# Shaping a minibinder against a bacterial DUF305 protein

The starting design is a 64-residue minibinder with three helices, and it has no settled position on its target, a bacterial DUF305 domain-containing protein. The structures and outcomes here are all computational predictions, and none is measured in an experiment.

Target sequence: MHTSCKLSNVAKNYLNTFHCISDEMICKMTEAELNNSISWNFIAQMIPHHQAAIEMSQNLLQYTTFIPLQNIACGIIEEQTRSIETMQEIQCSCGMRKNCSQDLCLYQRRMDQIMQNMFSKMSCAPDTNQLNVNFIREMIPHHMGAVEMSKTTLQYDICPQLKPVLNDIISSQQKGIRQMQQLLRQPGCA

Starting binder: MRITRSMLYVFKFQYRREFGTDDLSGVSDDTILSIANRLFGEYLSPEDVEEFARKARRKIEELR

The two are predicted to dock like this:
């Protein structure tokens, strides 16, 4: 026996905005202008990823009254805005560090696989009336994608200024994943 | 099942990776189904994957 829950107007409004943000993210990440620099290519693909997380968090904050999740969303906005600013500042200088065509091909093939897995997980997440749960179930794979992209990029010859950016993404977004997983187990999250 | 714009972009991205083009005019329905199964088979029922595959060409064209 299936319990059929009709989506509330609040859930529909939240989800419509979320899906628009997700659509734009996928478009910008997959259509990013890439060149002969892995450092440039990472930044070009990661900025739209971060912008989506900021917008998704801003969307959530219009609805949720669950204070622990509000705090996580505010943290995402602050941290990923700062990360975008740093990436924008270093992109041109980092782009001067070129890579051979073999590394460019292997790197982008792995990046495409990571992005594809992230997109599939996010696009197939169930739409429910539990907005806090909706956000967390979508944002965890979104964060994991960034962690995997950053770890992959560290394996290649990249500009030195990018390394601390990658480590900060890994550290902060792994922490965010753990925090969100813990909230899913709390009775007040639903 | 609701076929979202995100699912269509995800399919287009994988198709471009495998075939080097966004043009679906030469691809077989079996190939479309194969791609859809790889992308969504862990998350959707077989019936929903088949529905996506049947509608993918038209839905992707409608994105324009």
């Amino acid at each position: 026996m299936h319990t059929s829950c009709k989506l509330s107007n609040v859930a529909k409004n939240y989800l419509n905005t979320f899906h628009c943000i997700s659509d734009e993210m996928i478009c910008k990440m997959t259509e990013a202008e890439l060149n002969n620099s892995i450092s440039w290519n990472f930044i070009a693909q990661m900025i739209p990823h971060h912008q989506a997380a900021i917008e998704m968090s801003q969307n959530l904050l219009q609805y949720t009254t669950f204070i622990p999740l509000q705090n996580i969303a505010c943290g995402i906005i602050e941290e990923q805005t700062r990360s975008i600013e740093t990436m924008q500042e270093i992109q041109c200088s980092c782009g001067m560090r070129k890579n051979c065509s073999q590394d460019l091909c292997l790197y982008q093939r792995r990046m495409d696989q990571i992005m594809q897995n992230m997109f599939s997980k996010m696009s197939c997440a169930p739409d429910t009336n539990q907005l806090n749960v909706n956000f967390i179930r979508e944002m965890i794979p979104h964060h994991m994608g960034a962690v995997e992209m950053s770890k992959t990029t560290l394996q290649y010859d990249i500009c030195p200024q990018l390394k601390p950016v990658l480590n900060d993404i890994i550290s902060s977004q792994q922490k965010g994943i753990r925090q969100m997983q813990q909230l899913l187990r709390q009775p007040g999250c639903a | 099942m609701r076929i979202t714009r995100s699912m269509l972009y995800v399919f287009k991205f994988q198709y471009r990776r495998e075939f080097g083009t966004d043009d679906l005019s030469g691809v077989s329905d079996d190939t479309i189904l194969s791609i859809a199964n790889r992308l969504f088979g862990e998350y959707l029922s077989p019936e929903d994957v088949e529905e996506f595959a049947r509608k993918a060409r038209r839905k992707i064209e409608e994105l324009r």

Each mutant is made from, and compared with, the best design so far, called the template. Replacements are always in the binder.

## Helices 1 and 2

Q: What does arginine in place of Tyr9 do, at a helix 1 position with no reliable contacts yet?

A: By the model, this mutant is far more likely to bind, and it becomes the template. Arg9 lies against target Asp23, Ile26 and Cys27 and forms a salt bridge with Asp23. Its charged tip probably fixes the binder's position while its long stem covers the nonpolar neighbours.

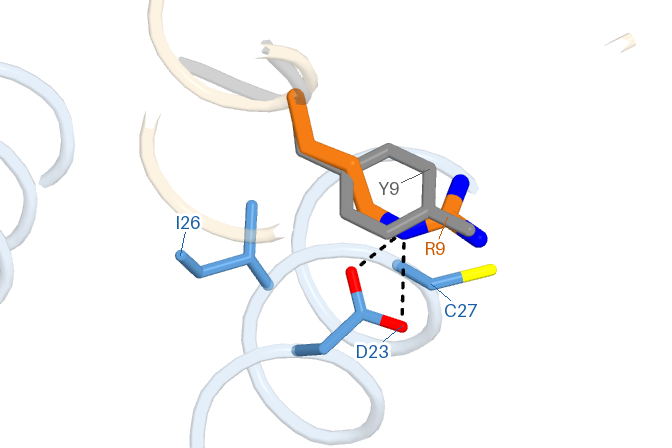
Arginine (orange) in place of Tyr9 (gray), with target Asp23, Ile26 and Cys27 (blue). Only one of the repeated predictions is pictured each time, with dashes for its possible hydrogen bonds; only those that persist from model to model count as bonds in the text.

Q: On helix 2, Phe40 rests on target Cys124. How does isoleucine fare in its place?

A: The model makes binding less likely, so Phe40 stays. Isoleucine still reaches Cys124, but a branched side chain may cover it less well than a broad ring.

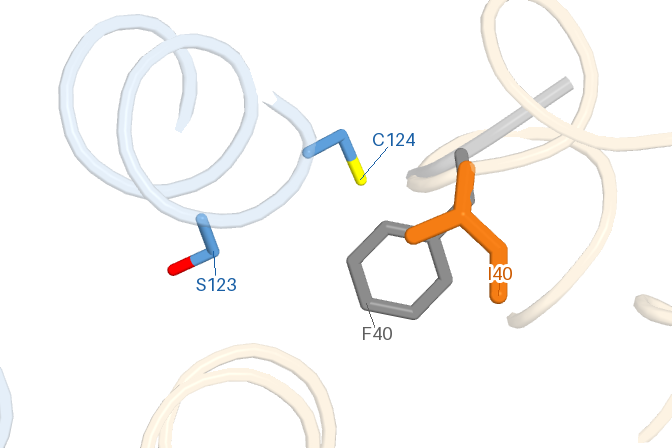
Isoleucine in place of Phe40, with target Ser123 and Cys124.

Q: What about leucine in place of Arg16, a helix 1 residue that only grazes target Thr30?

A: This mutant is predicted to be less likely to bind. Leucine makes no lasting contact with the target. Arginine's reach or charge may matter, though so faint a contact explains little.

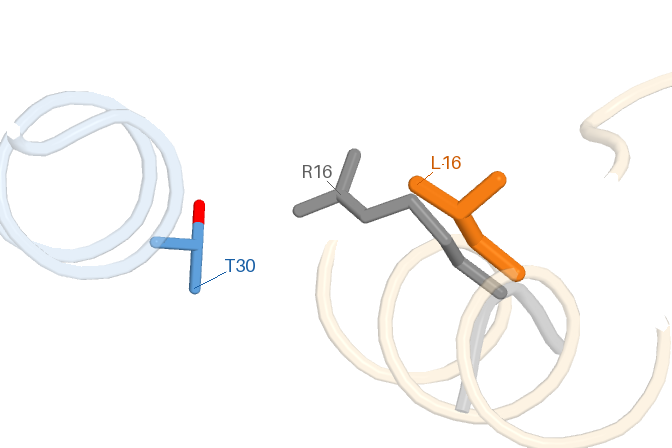
Leucine in place of Arg16, with target Thr30.

Q: Binder Ser6 hydrogen-bonds to the backbone of target Asp23. Binder Phe13 nestles among target Thr30, Asp112, Met115, Gln116 and Phe119, while binder Leu39 touches target Gln116 and bonds through its backbone to Ser120. What follows from glutamate in place of Ser6, asparagine in place of Phe13 and phenylalanine in place of Leu39?

A: Binding becomes far less likely in the model, which can no longer place the binder reliably. Any of the replacements could be responsible.

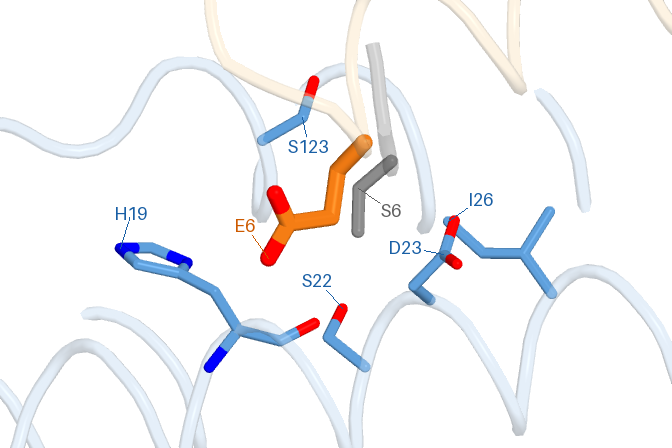
Glutamate in place of Ser6, with target His19, Ser22, Asp23, Ile26 and Ser123.

Q: Binder Val10 meets target Phe119, and Tyr43, in a binder loop, covers target Ser120, Lys121 and Cys124. What if phenylalanine stands in place of both?

A: The mutant is far less likely to bind, by the model, and has no dependable pose. Crowding at position 10 and loss of the tyrosine hydroxyl are both plausible causes.

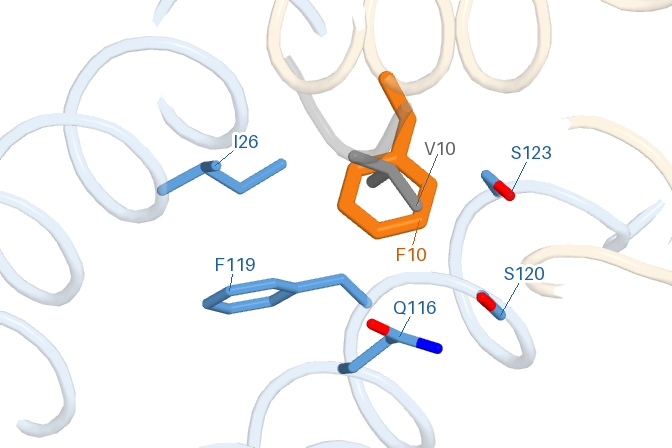
Phenylalanine in place of Val10, with target Ile26, Gln116, Phe119, Ser120 and Ser123.

## The patch around target Met115 and Phe119

Q: Binder Phe13 reaches from target Thr30 across to Asp112, Met115, Gln116 and Phe119. What happens with leucine in its place?

A: The predicted chance of binding falls. Leucine keeps only Thr30 and Phe119, although binder Thr4 and Met7 pick up target His19 and Ser123, respectively. Being hydrophobic seems insufficient without the ring's breadth.

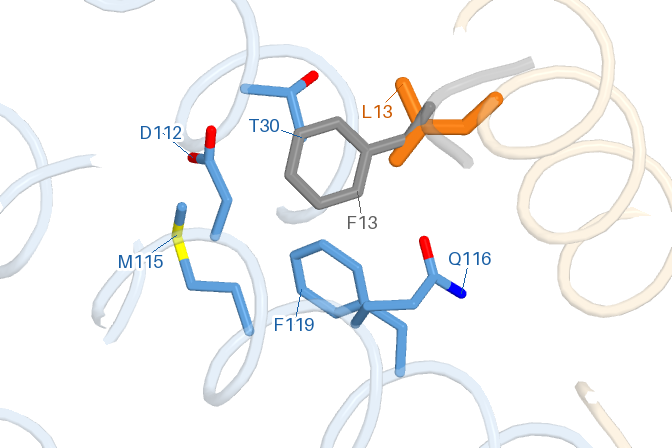
Leucine in place of Phe13, with target Thr30, Asp112, Met115, Gln116 and Phe119.

Q: And tyrosine in place of Phe13, bringing a hydroxyl to the same patch?

A: It is less likely to bind, according to the model. Tyrosine hydrogen-bonds to target Asp112 but leaves Met115, and binder Arg9 loses target Ile26. Contacts appear between binder Thr4 and target His19, and between binder Ser6 and target Ser22. The hydroxyl may shift the helix, costing more in packing than these gains repay.

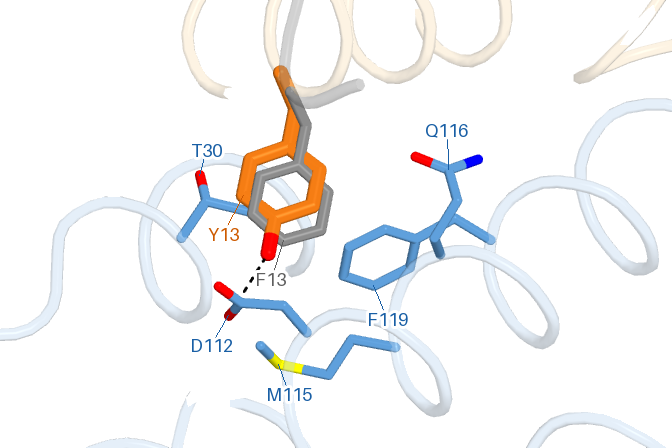
Tyrosine in place of Phe13, with target Thr30, Asp112, Met115, Gln116 and Phe119.

Q: How does that patch respond to asparagine in place of Phe13, this time alone?

A: The model finds binding far less likely and settles on no clear arrangement. This replacement is therefore enough to cause a loss like that of the earlier triple mutant. A small polar amide probably makes poor cover for target Met115 and Phe119.

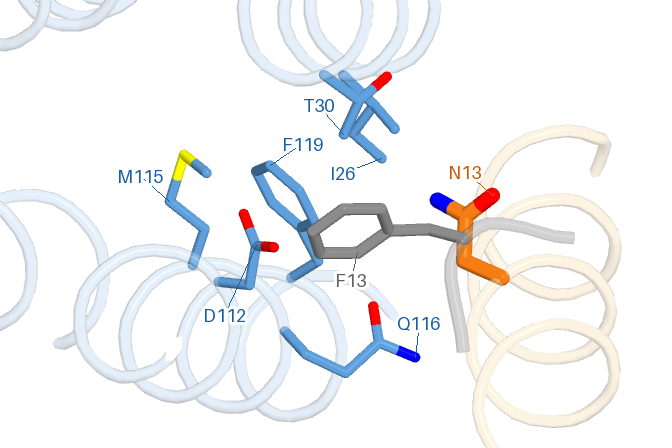
Asparagine in place of Phe13, with target Ile26, Thr30, Asp112, Met115, Gln116 and Phe119.

Q: What of threonine in place of Phe13, facing the same neighbours?

A: Binding is computed to be less likely, and the template keeps Phe13. Threonine touches only target Thr30, while binder Thr4 and Met7 again find target His19 and Ser123. It appears too short to span the patch.

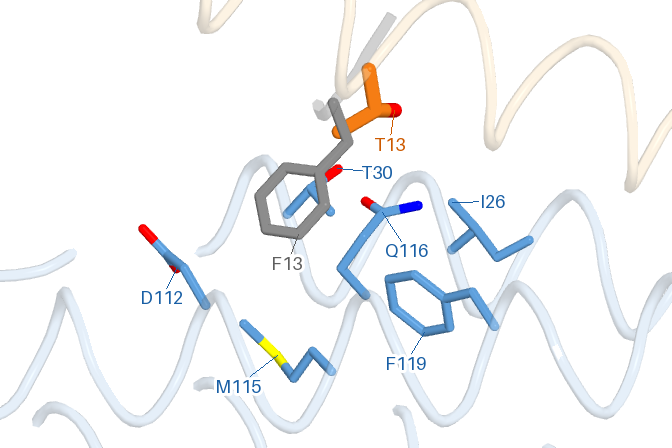
Threonine in place of Phe13, with target Ile26, Thr30, Asp112, Met115, Gln116 and Phe119.

## The surface around target Asp23

Q: Binder Arg9 pairs with target Asp23, binder Arg17 leans on target Asp112, and binder Phe40 covers target Cys124. What comes of asparagine in place of Arg9, isoleucine in place of Arg17 and leucine in place of Phe40?

A: By the model, the mutant is far less likely to bind. Asn9 loses the salt bridge, and both it and Leu40 merely brush their partners, while Ile17 still meets Asp112. Binder Ser6 gains hydrogen bonds to target Asp23, but binder Tyr43 leaves target Ser120. The missing bridge is a reasonable suspect, though it is not isolated.

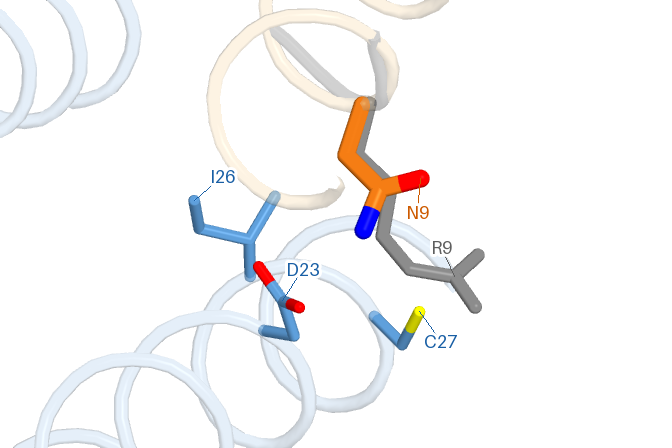
Asparagine in place of Arg9, with target Asp23, Ile26 and Cys27.

Q: Binder Ser6 and Arg9 both hold target Asp23, and binder Phe13 fills the patch by target Phe119. How does the design fare with isoleucine in place of Ser6, lysine in place of Arg9 and methionine in place of Phe13?

A: Its modelled chance of binding drops sharply, and no trustworthy pose remains. Lysine preserves charge and methionine nonpolar character, but their shapes differ from the originals, and isoleucine lacks serine's hydroxyl. Each might contribute.

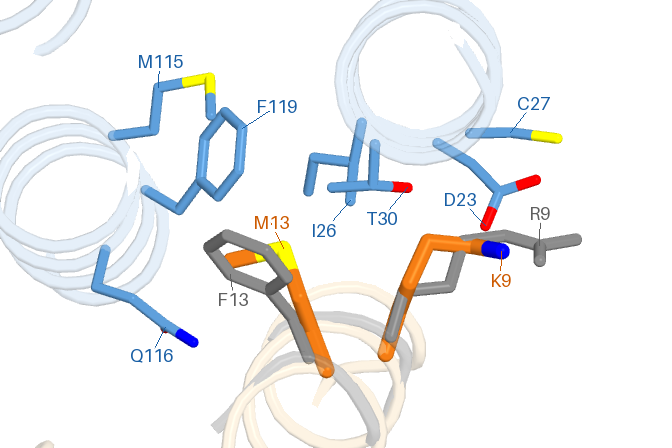
Methionine in place of Phe13 and lysine in place of Arg9, with target Asp23, Ile26, Cys27, Thr30, Met115, Gln116 and Phe119.

## The surface around target Gln116

Q: On helix 1, Gln14 only skims target Gln116. What does alanine do in its place?

A: The model rates this mutant more likely to bind, making it the template. Ala14 sits against target Gln116, binder Arg38 hydrogen-bonds to that same residue, and binder Phe40 reaches target Ser120. A small, helix-favoring side chain may let the surfaces draw closer.

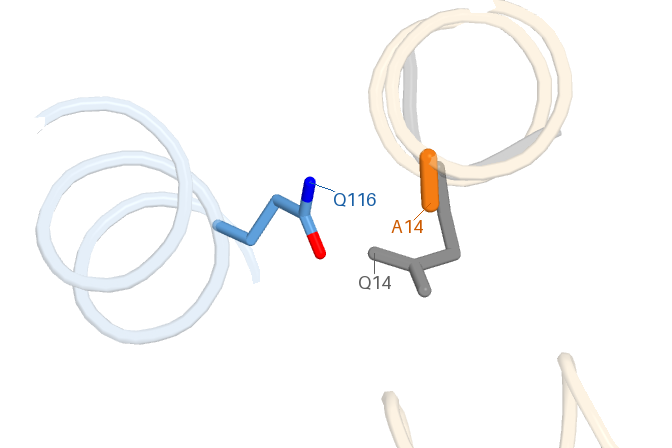
Alanine in place of Gln14, with target Gln116.

Q: Binder Leu39 contacts target Gln116 and Ser120, whereas Glu62 on helix 3 has no regular partner on the target. What about alanine in place of each?

A: Binding is predicted to be more likely, and both replacements carry forward. Ala39 gives up Gln116 but keeps the backbone hydrogen bond to Ser120. The backbones of binder Val10 and Ala14 now bond to Gln116, and Val10 touches Ser120. The contacts just gained by binder Arg38 and Phe40 disappear, as does a salt bridge from binder Arg17 to target Asp112. Trimming position 39 may give Gln116 room, but the two replacements are not tested separately.

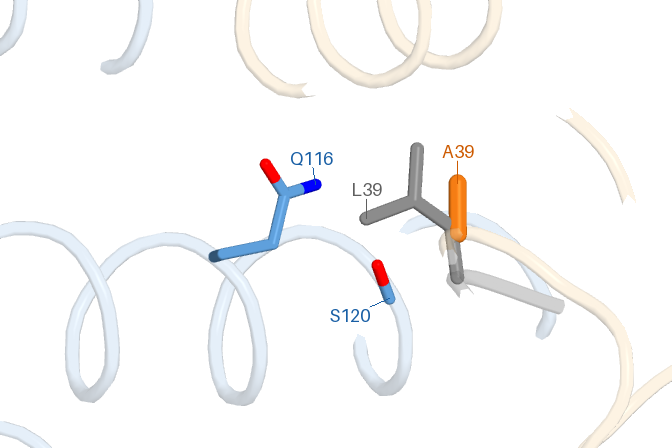
Alanine in place of Leu39, with target Gln116 and Ser120.

## The contact face and the helices behind it

Q: Asp30 on binder helix 2 makes no sustained contact with the target. Does glutamate in its place matter?

A: The mutant is about as likely to bind as before, by the model, so the template stands. Glutamate also stays clear of the target and carries the same charge, which probably explains the result.

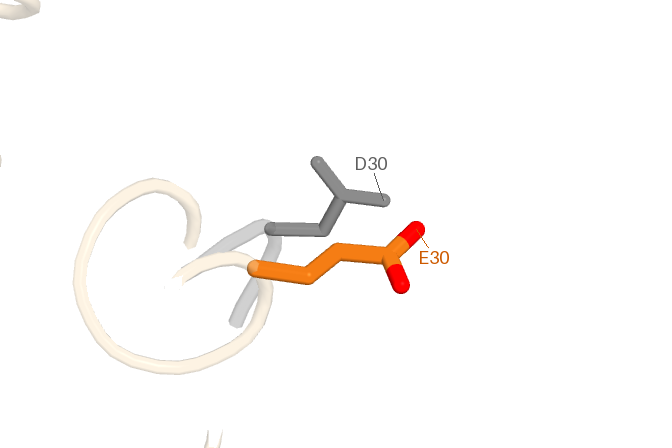
Glutamate in place of Asp30, with no target residue near enough to show.

Q: Binder Arg9 bridges to target Asp23, the backbone of binder Ala39 bonds to target Ser120, and binder Phe40 meets target Cys124. What results from isoleucine in place of Arg9, arginine in place of Ala39 and tyrosine in place of Phe40?

A: The model judges binding far less likely and finds no definite placement. Isoleucine cannot form the salt bridge, but added bulk on helix 2 could also contribute.

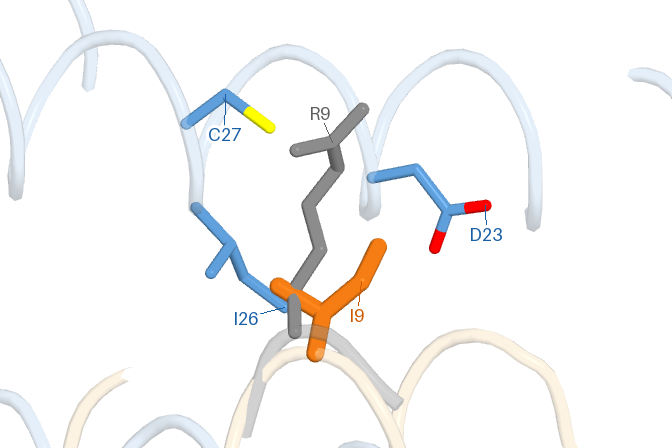
Isoleucine in place of Arg9, with target Asp23, Ile26 and Cys27.

Q: What does leucine in place of Phe40 do by itself, opposite target Cys124?

A: It leaves the design less likely to bind, by the model. Leucine scarcely reaches Cys124. Together with the isoleucine mutant, this suggests that a flat ring suits the spot better than a smaller, branched side chain.

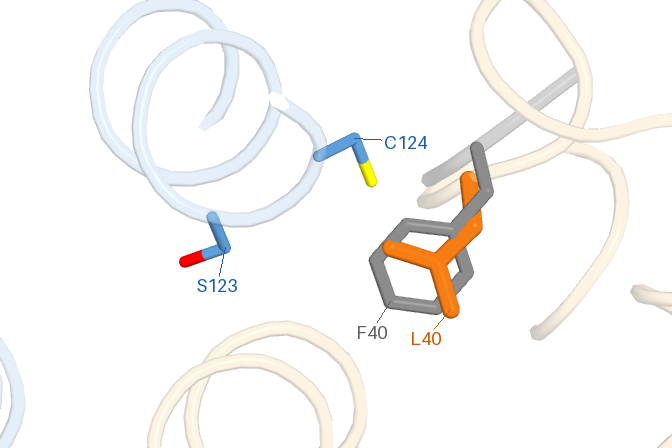
Leucine in place of Phe40, with target Ser123 and Cys124.

Q: What about alanine in place of Leu8, glutamine in place of Asn37 and valine in place of Ile60, where none of the old residues consistently touches the target?

A: This mutant comes out of the model more likely to bind and becomes the template. The new residues make no steady contact either, so the interface does not explain the gain.

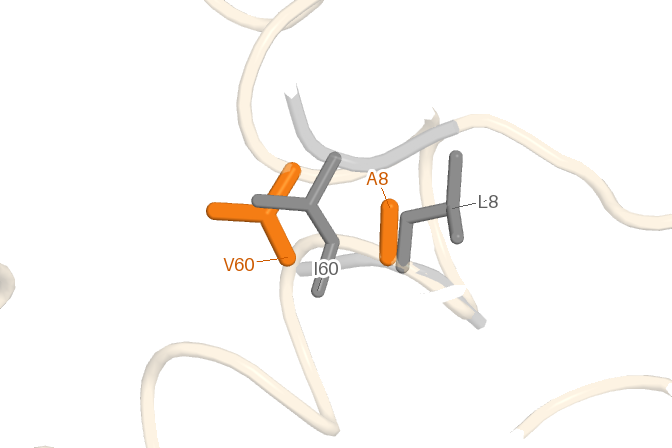
Alanine in place of Leu8 and valine in place of Ile60, with no target residue near enough to show.

Q: Binder Ser6 hydrogen-bonds to target Ser22 and the Asp23 backbone, while binder Phe40 lies on target Cys124. What happens with histidine in place of Ser6 and isoleucine in place of Phe40?

A: Predicted binding is far less likely, and the binder's position becomes uncertain. Ile40 alone causes a milder loss on an earlier template, so histidine may add to the damage by crowding serine's site.

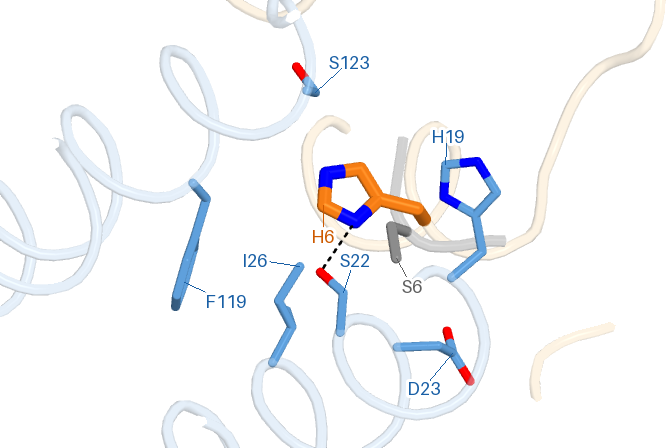
Histidine in place of Ser6, with target His19, Ser22, Asp23, Ile26, Phe119 and Ser123.

## The whole interface

The best design carries Ala8, Arg9, Ala14, Gln37, Ala39, Val60 and Ala62. By the model, it is far more likely to bind than the start, and its interface is confidently placed.

Final binder: MRITRSMARVFKFAYRREFGTDDLSGVSDDTILSIAQRAFGEYLSPEDVEEFARKARRKVEALR

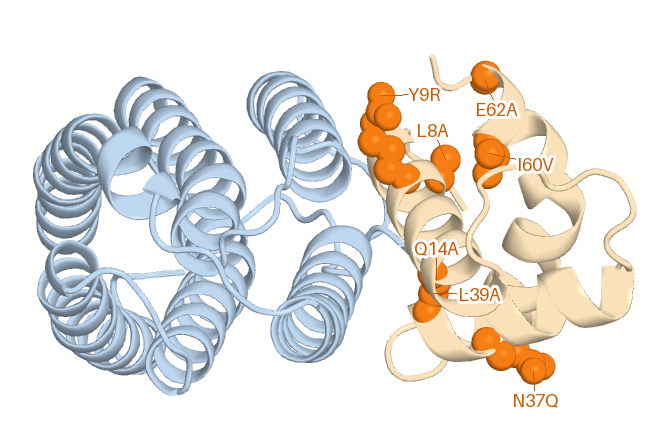
The final complex, with the target pale blue, the binder pale orange and side chains that differ from the start as orange spheres.

The predictions favor a binder whose first helix carries arginine at position 9, pairing with target Asp23 and covering Ile26 and Cys27, and phenylalanine at 13, spanning the patch around target Met115 and Phe119. Arginine is also preferred to leucine at 16, where it ends up in a salt bridge with target Glu31. On helix 2, phenylalanine is favored at 40, against target Cys124. Binder Ser6, Val10 and Tyr43 add hydrogen bonds and packing, though they are replaced only in combinations.

Near target Gln116, the predictions favor small side chains: alanine at binder position 14 and, less certainly, at 39. They disfavor smaller or more polar residues at 13, leucine or isoleucine at 40, and every tested combination that gives up Arg9.